# Fitting a minibinder to a Nocardia DUF6301 protein

This site on a DUF6301 family protein from Nocardia mixes arginines and glutamates with aromatic and aliphatic side chains, mostly on strands and loops. A binder has to cover nonpolar surface without stranding charges away from water. All structures and binding effects here are computed predictions, and none has been measured.

Target sequence: MQVDIEGAVRIAALAKEFDWTGYVDDLPQFCDLAGWEIARSGENGATLRTDMDVRRPEARVFKQKRIFEYISPYVTDIVDRSVQWGEARKLVVDAFADLGNALISTIGIPDRTIPGIHPAMGWDNLNISIDLRGSLRSVSLELSNPKYR

Starting minibinder, 75 residues: MKKIKVYFSSLDDGFYADVDVDDLLPFKGNEELLKELIKEYIFEDIHLAEDIKEIEDELEDVVEKILKILKENEQ

Each round edits the parent, meaning the best design so far.

## Binder helices 1 and 2 and strand 2

Round 1 makes D23Y in helix 1 and F43D in helix 2. The starting design has no reliable placement on the target, so neither old residue has assignable contacts. The calculation disfavors the pair, and the parent stays. The variant also lacks a reliable placement, leaving the result unexplained.

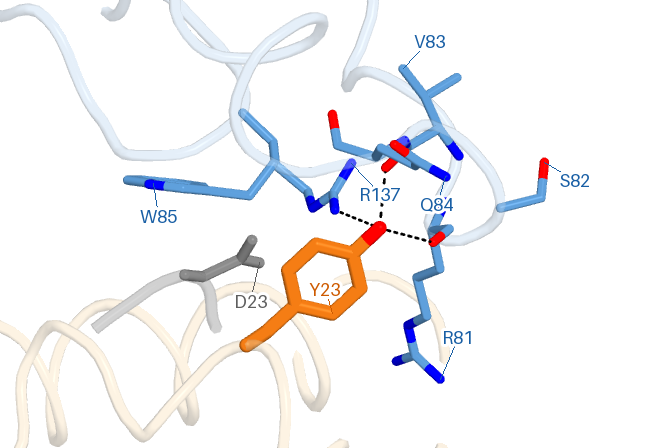
D23Y near target R81, W85 and R137, with the old side chain gray, the new one orange and target residues blue. The close-ups each come from a single predicted structure, whose polar contacts are dashed; the text follows the consensus of the predictions, so the two can differ.

Round 2 tries D18Y in strand 2 and Y41W in helix 2, again without known contacts. Predicted affinity is lower, and both are dropped. No dependable complex emerges to suggest why.

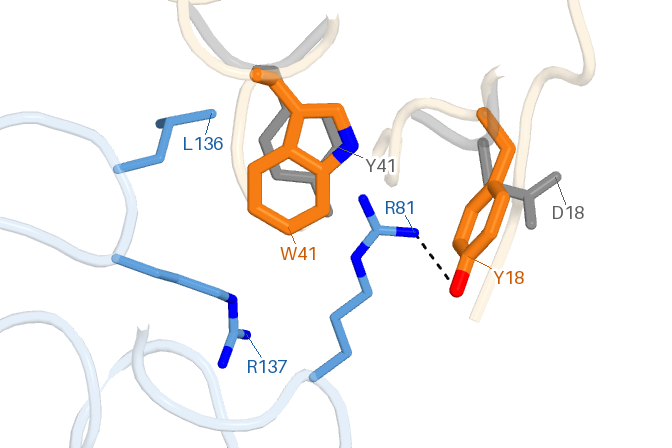
Y41W and D18Y with target R81, L136 and R137.

## Binder helix 3 and contacts across the site

Round 3 introduces A49P and E50D in helix 3, whose contacts are likewise undefined. The pair is predicted to improve binding and is carried forward. The binder now has a defined pose: its P49 rests on target G45, A46 and F62. Binder D50 lies against target G42 and hydrogen-bonds to the backbone of E43 and N44, as well as the N44 side chain. Proline may stiffen the start of the helix while aspartate grips the target's turn, though their contributions are not separated.

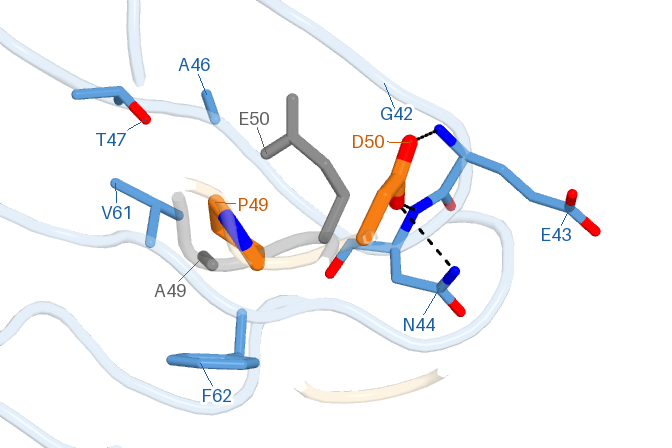
A49P and E50D with target G42, E43, N44, A46 and F62.

Round 4 combines E40Q and P49L. Binder E40 forms a salt bridge with target R133 and a hydrogen bond with S135, while P49 covers target G45, A46 and F62. The edits are expected to reduce affinity sharply and are discarded. The pose becomes uncertain, perhaps through loss of the charge, the proline's compact fit, or both.

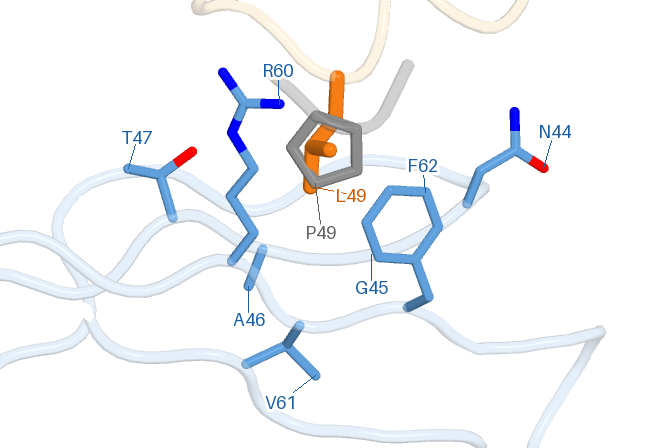
P49L with target G45, A46 and F62.

Round 5 pairs E40Q with K53Q, changing the same partner of target R133 and a lysine lying against target N44 and F62. The calculation strongly disfavors this, so the parent stands. Again the binder cannot be placed reliably. The shared E40Q suggests that this acid matters, but it is never tested alone.

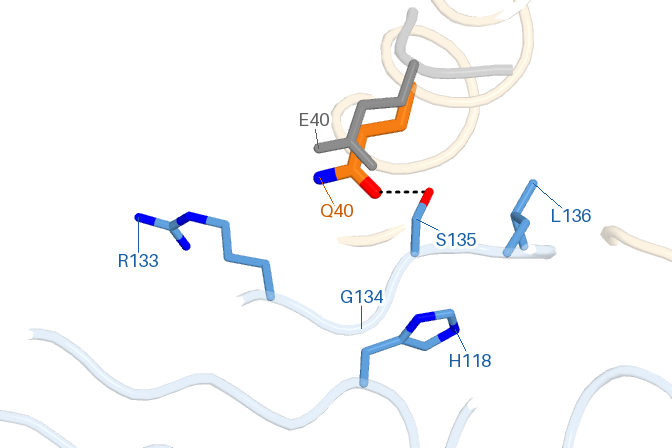
E40Q with target R133 and S135.

Round 6 makes P26F and I52D. Binder P26 touches target W85 from a loop, and I52 sits against target R60 and F62. Predicted affinity is far lower, and neither edit is kept. With no trustworthy pose, crowding at the tryptophan and a charge beside the phenylalanine are only possible causes.

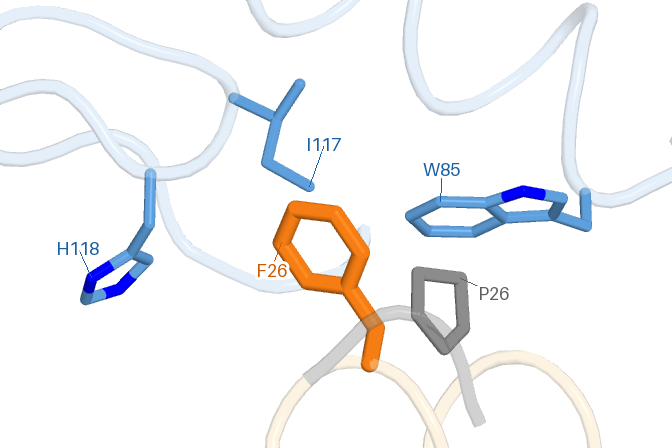
P26F, overlaid on the parent's pose, with target W85, I117 and H118.

## The binder loop before helix 3 and its surroundings

Round 7 makes H47R and L48F. Binder H47 hydrogen-bonds to target R56 and E58 and has a backbone hydrogen bond to T47; binder L48 leans on target R40. The pair is expected to enhance affinity and gives the new parent.

Binder R47 forms a salt bridge with target E58, contacts R56 and Y74, hydrogen-bonds to Y74 and makes a backbone hydrogen bond to R60. Binder F48 spreads over target R40, S41 and G42. Elsewhere, binder P49 gains target N44, and binder F27 loses target H118. Wider coverage may outweigh placing a positive charge near target R56 and R60.

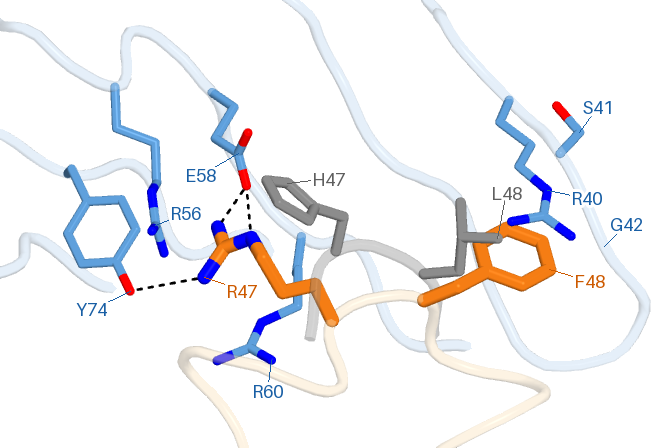
H47R and L48F with target R40, R56, E58, R60 and Y74.

Round 8 tries R47V, P49E and K53R. Binder R47 holds the network around target E58, P49 covers target N44, G45, A46 and F62, and K53 touches target N44. Together the edits are predicted to impair binding severely and are dropped. No reliable pose remains. As in round 4, losing the proline may contribute, but the accompanying edits prevent assigning blame.

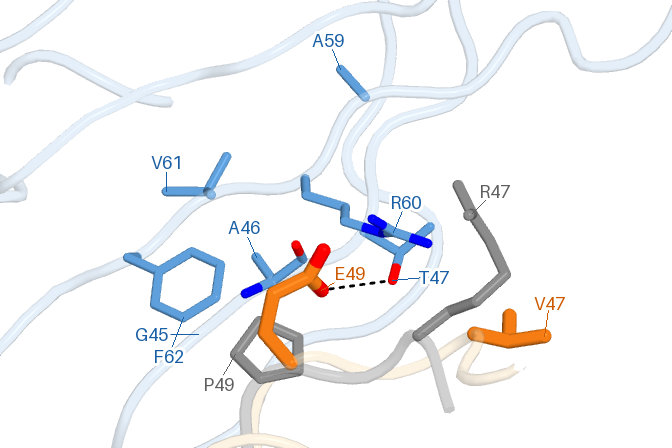
P49E and R47V with target A46, T47, R60 and F62.

Round 9 makes Y41K and F48N, replacing a ring against target R81 and L136 and another over target R40, S41 and G42. This is expected to hurt, and the parent is retained. Binder K41 puts like charge near target R81, and N48 finds no lasting partner; either could be costly. Among other shifts, the salt bridge to target R81 passes from binder E44 to D20, and binder P49 loses target N44 and A46.

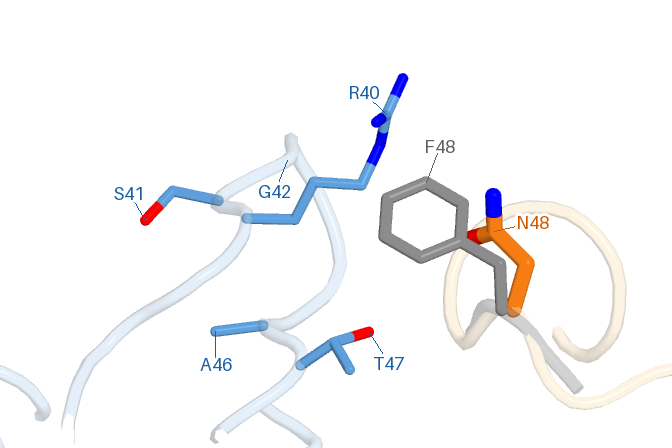
F48N with target R40, S41 and G42.

Round 10 lengthens two acids with D18E and D51E. Binder D18 makes a backbone hydrogen bond to target R81, while D51 has no persistent contact. Predicted affinity is essentially unchanged, so the parent stays. Binder E18 keeps the bond, plausibly because it does not depend on side-chain length. Binder E51 only grazes target R40, and R47 loses its backbone bond to target R60.

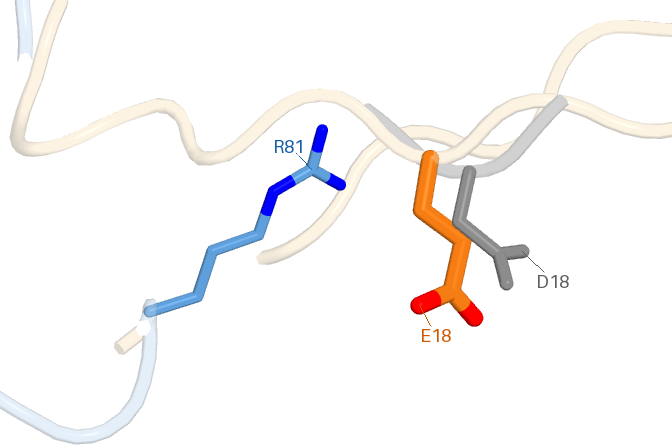
D18E with target R81.

## Target surfaces around H118, L136 and Y74

Round 11 combines F27Y, L37F and R47F. Binder F27 contacts target I117 and L136, L37 contacts target H118 and L136, and R47 pairs with target E58 close to R56 and R60. The calculation strongly favors the set, and all three edits enter the parent.

Binder Y27 hydrogen-bonds to target W85 and H118 and nestles against both and L136, while F37 keeps the leucine's partners. Binder F47 lies across target T47, E58, A59, R60 and Y74. Binder F48 also gains target T47, and L33 loses target H118. The new hydroxyl and relief of charge repulsion are both plausible contributors, despite the lost salt bridge.

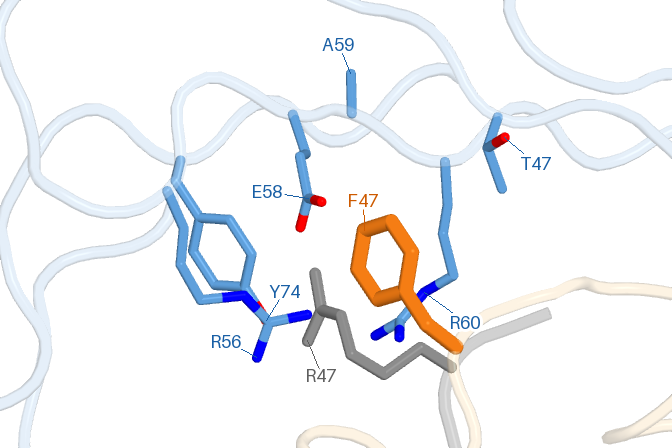
R47F with target T47, R56, E58, R60 and Y74.

Round 12 makes Y41D and D51W. Binder Y41 rests on target R81 and L136, and D51 just brushes target R40. Much lower affinity is predicted, and both edits are set aside. Binder D41 gains a salt bridge with target R81, and W51 settles against target R40. However, binder F37, E40 and F48 lose their respective contacts with target H118, S135 and T47, suggesting that the local gains disturb the wider fit.

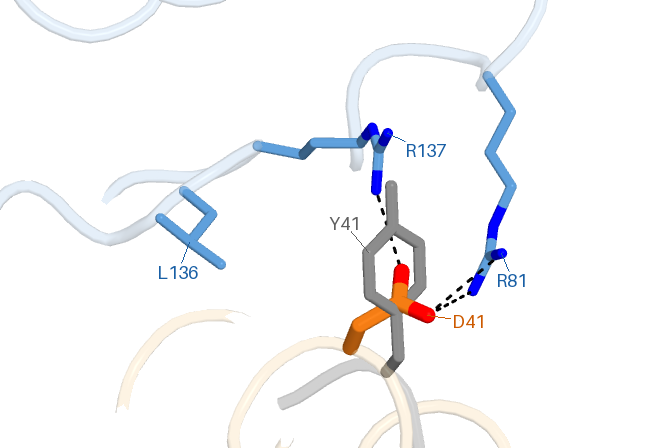
Y41D with target R81, L136 and R137.

Round 13 pairs D18E with F47W. Binder D18 has its backbone bond to target R81, and F47 covers target T47, E58, A59, R60 and Y74. The edits are expected to help, and both are adopted. Binder E18 keeps its bond, while W47 covers the same patch and adds a backbone hydrogen bond to target R60. Binder P49 also reaches target R60, though F48 loses target T47. Given round 10, the larger ring is a plausible cause, but it is not tested alone.

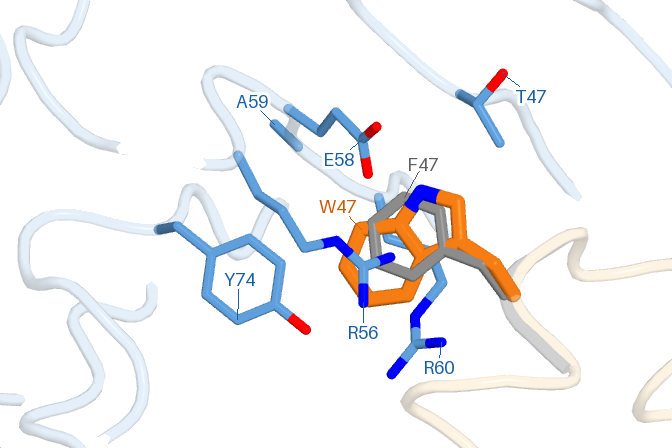
F47W with target T47, E58, A59, R60 and Y74.

Round 14 makes Y27F, F37L and F48E. Binder Y27 hydrogen-bonds to target W85 and H118, F37 touches target H118 and L136, and F48 covers target R40 and S41. The set is predicted to impair binding greatly and is rejected. Binder F27 contacts target W85 and I117 without hydrogen bonds, L37 keeps the same partners, and E48 forms a salt bridge with target R40. Binder W47 also loses target T47 and E58. The new ion pair apparently cannot offset the lost bonds and packing.

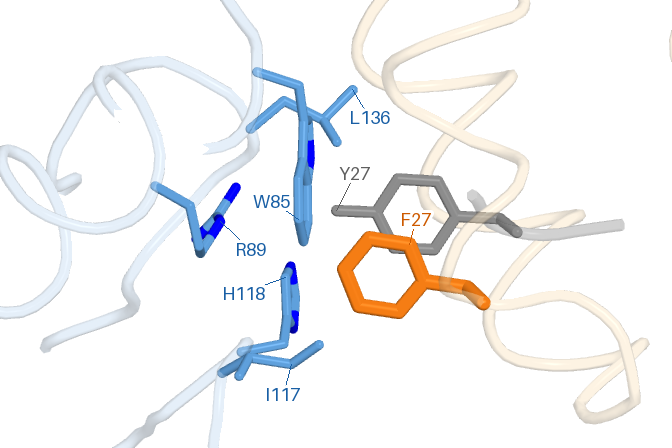
Y27F with target W85, I117, H118 and L136.

## Along binder helices 2 and 3

Round 15 tries L33Q and Y41Q. Binder L33 makes glancing contact with target R133, and Y41 lies against target R81 and L136. The calculation shows no clear preference, so the parent remains. Binder Q33 has no stable contact, and Q41 retains target L136. A ring at binder position 41 thus seems dispensable here; charge there, or the accompanying edits, may explain rounds 9 and 12.

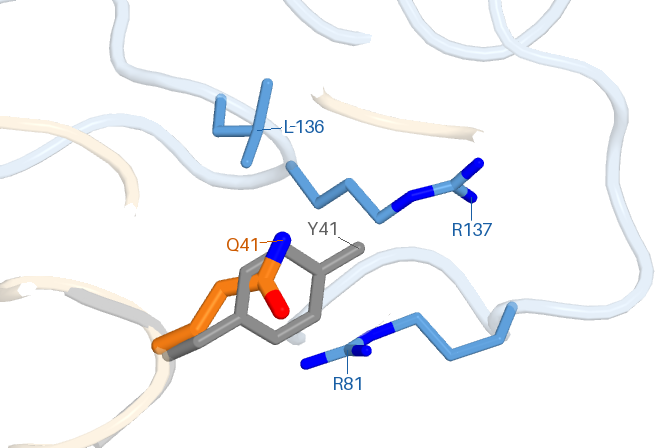
Y41Q with target R81, L136 and R137.

Round 16 combines E36Q, D50S and I52V. Binder E36 forms a salt bridge with target R133, D50 hydrogen-bonds to target E43 and N44, and I52 contacts target R60 and F62. These edits are expected to reduce affinity substantially and are not kept. The binder loses its defined placement, possibly because removing acids and trimming a nonpolar side chain weakens several anchors at once.

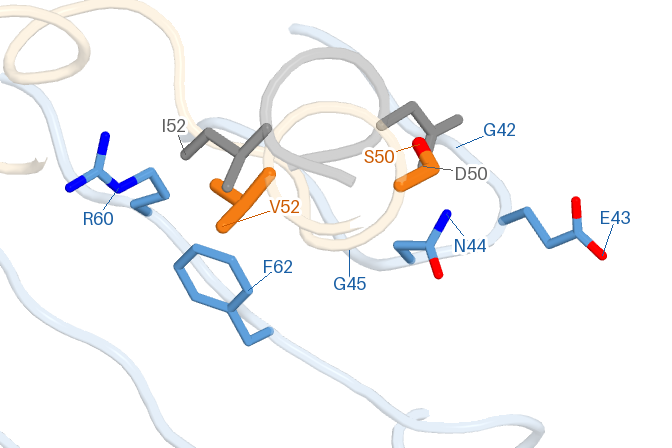
D50S and I52V, overlaid on the parent's pose, with target E43, N44, R60 and F62.

## The whole interface

The best design comes from round 13, with predicted affinity far above the start. It carries D18E, F27Y, L37F, H47W, L48F, A49P and E50D.

Final sequence: MKKIKVYFSSLDDGFYAEVDVDDLLPYKGNEELLKEFIKEYIFEDIWFPDDIKEIEDELEDVVEKILKILKENEQ

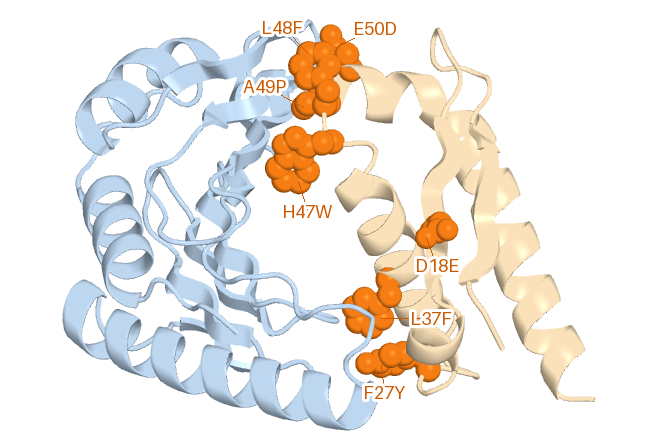
The final complex, with the target pale blue, the binder pale orange and side chains that differ from the start as orange spheres.

The predictions favor a binder with a large, uncharged aromatic at 47, over target R60 and Y74, and phenylalanine at 48 against target R40. Helix 3 is best served by proline at 49, aspartate at 50 facing target E43 and N44, and isoleucine at 52 against target F62. Across the site, they favor tyrosine at 27 for hydrogen bonds to target W85 and H118, nonpolar support from binder P26 and F37, and acids at 36 and 40 near target R133 and S135. Binder position 41 accepts tyrosine or glutamine.

These preferences are inferred from combined edits. With that limit, the predictions argue against charges at binder 41, 48 or 52, against replacing the interface prolines or neutralizing the anchoring acids, and against giving up aromatic packing just to pair with another target arginine.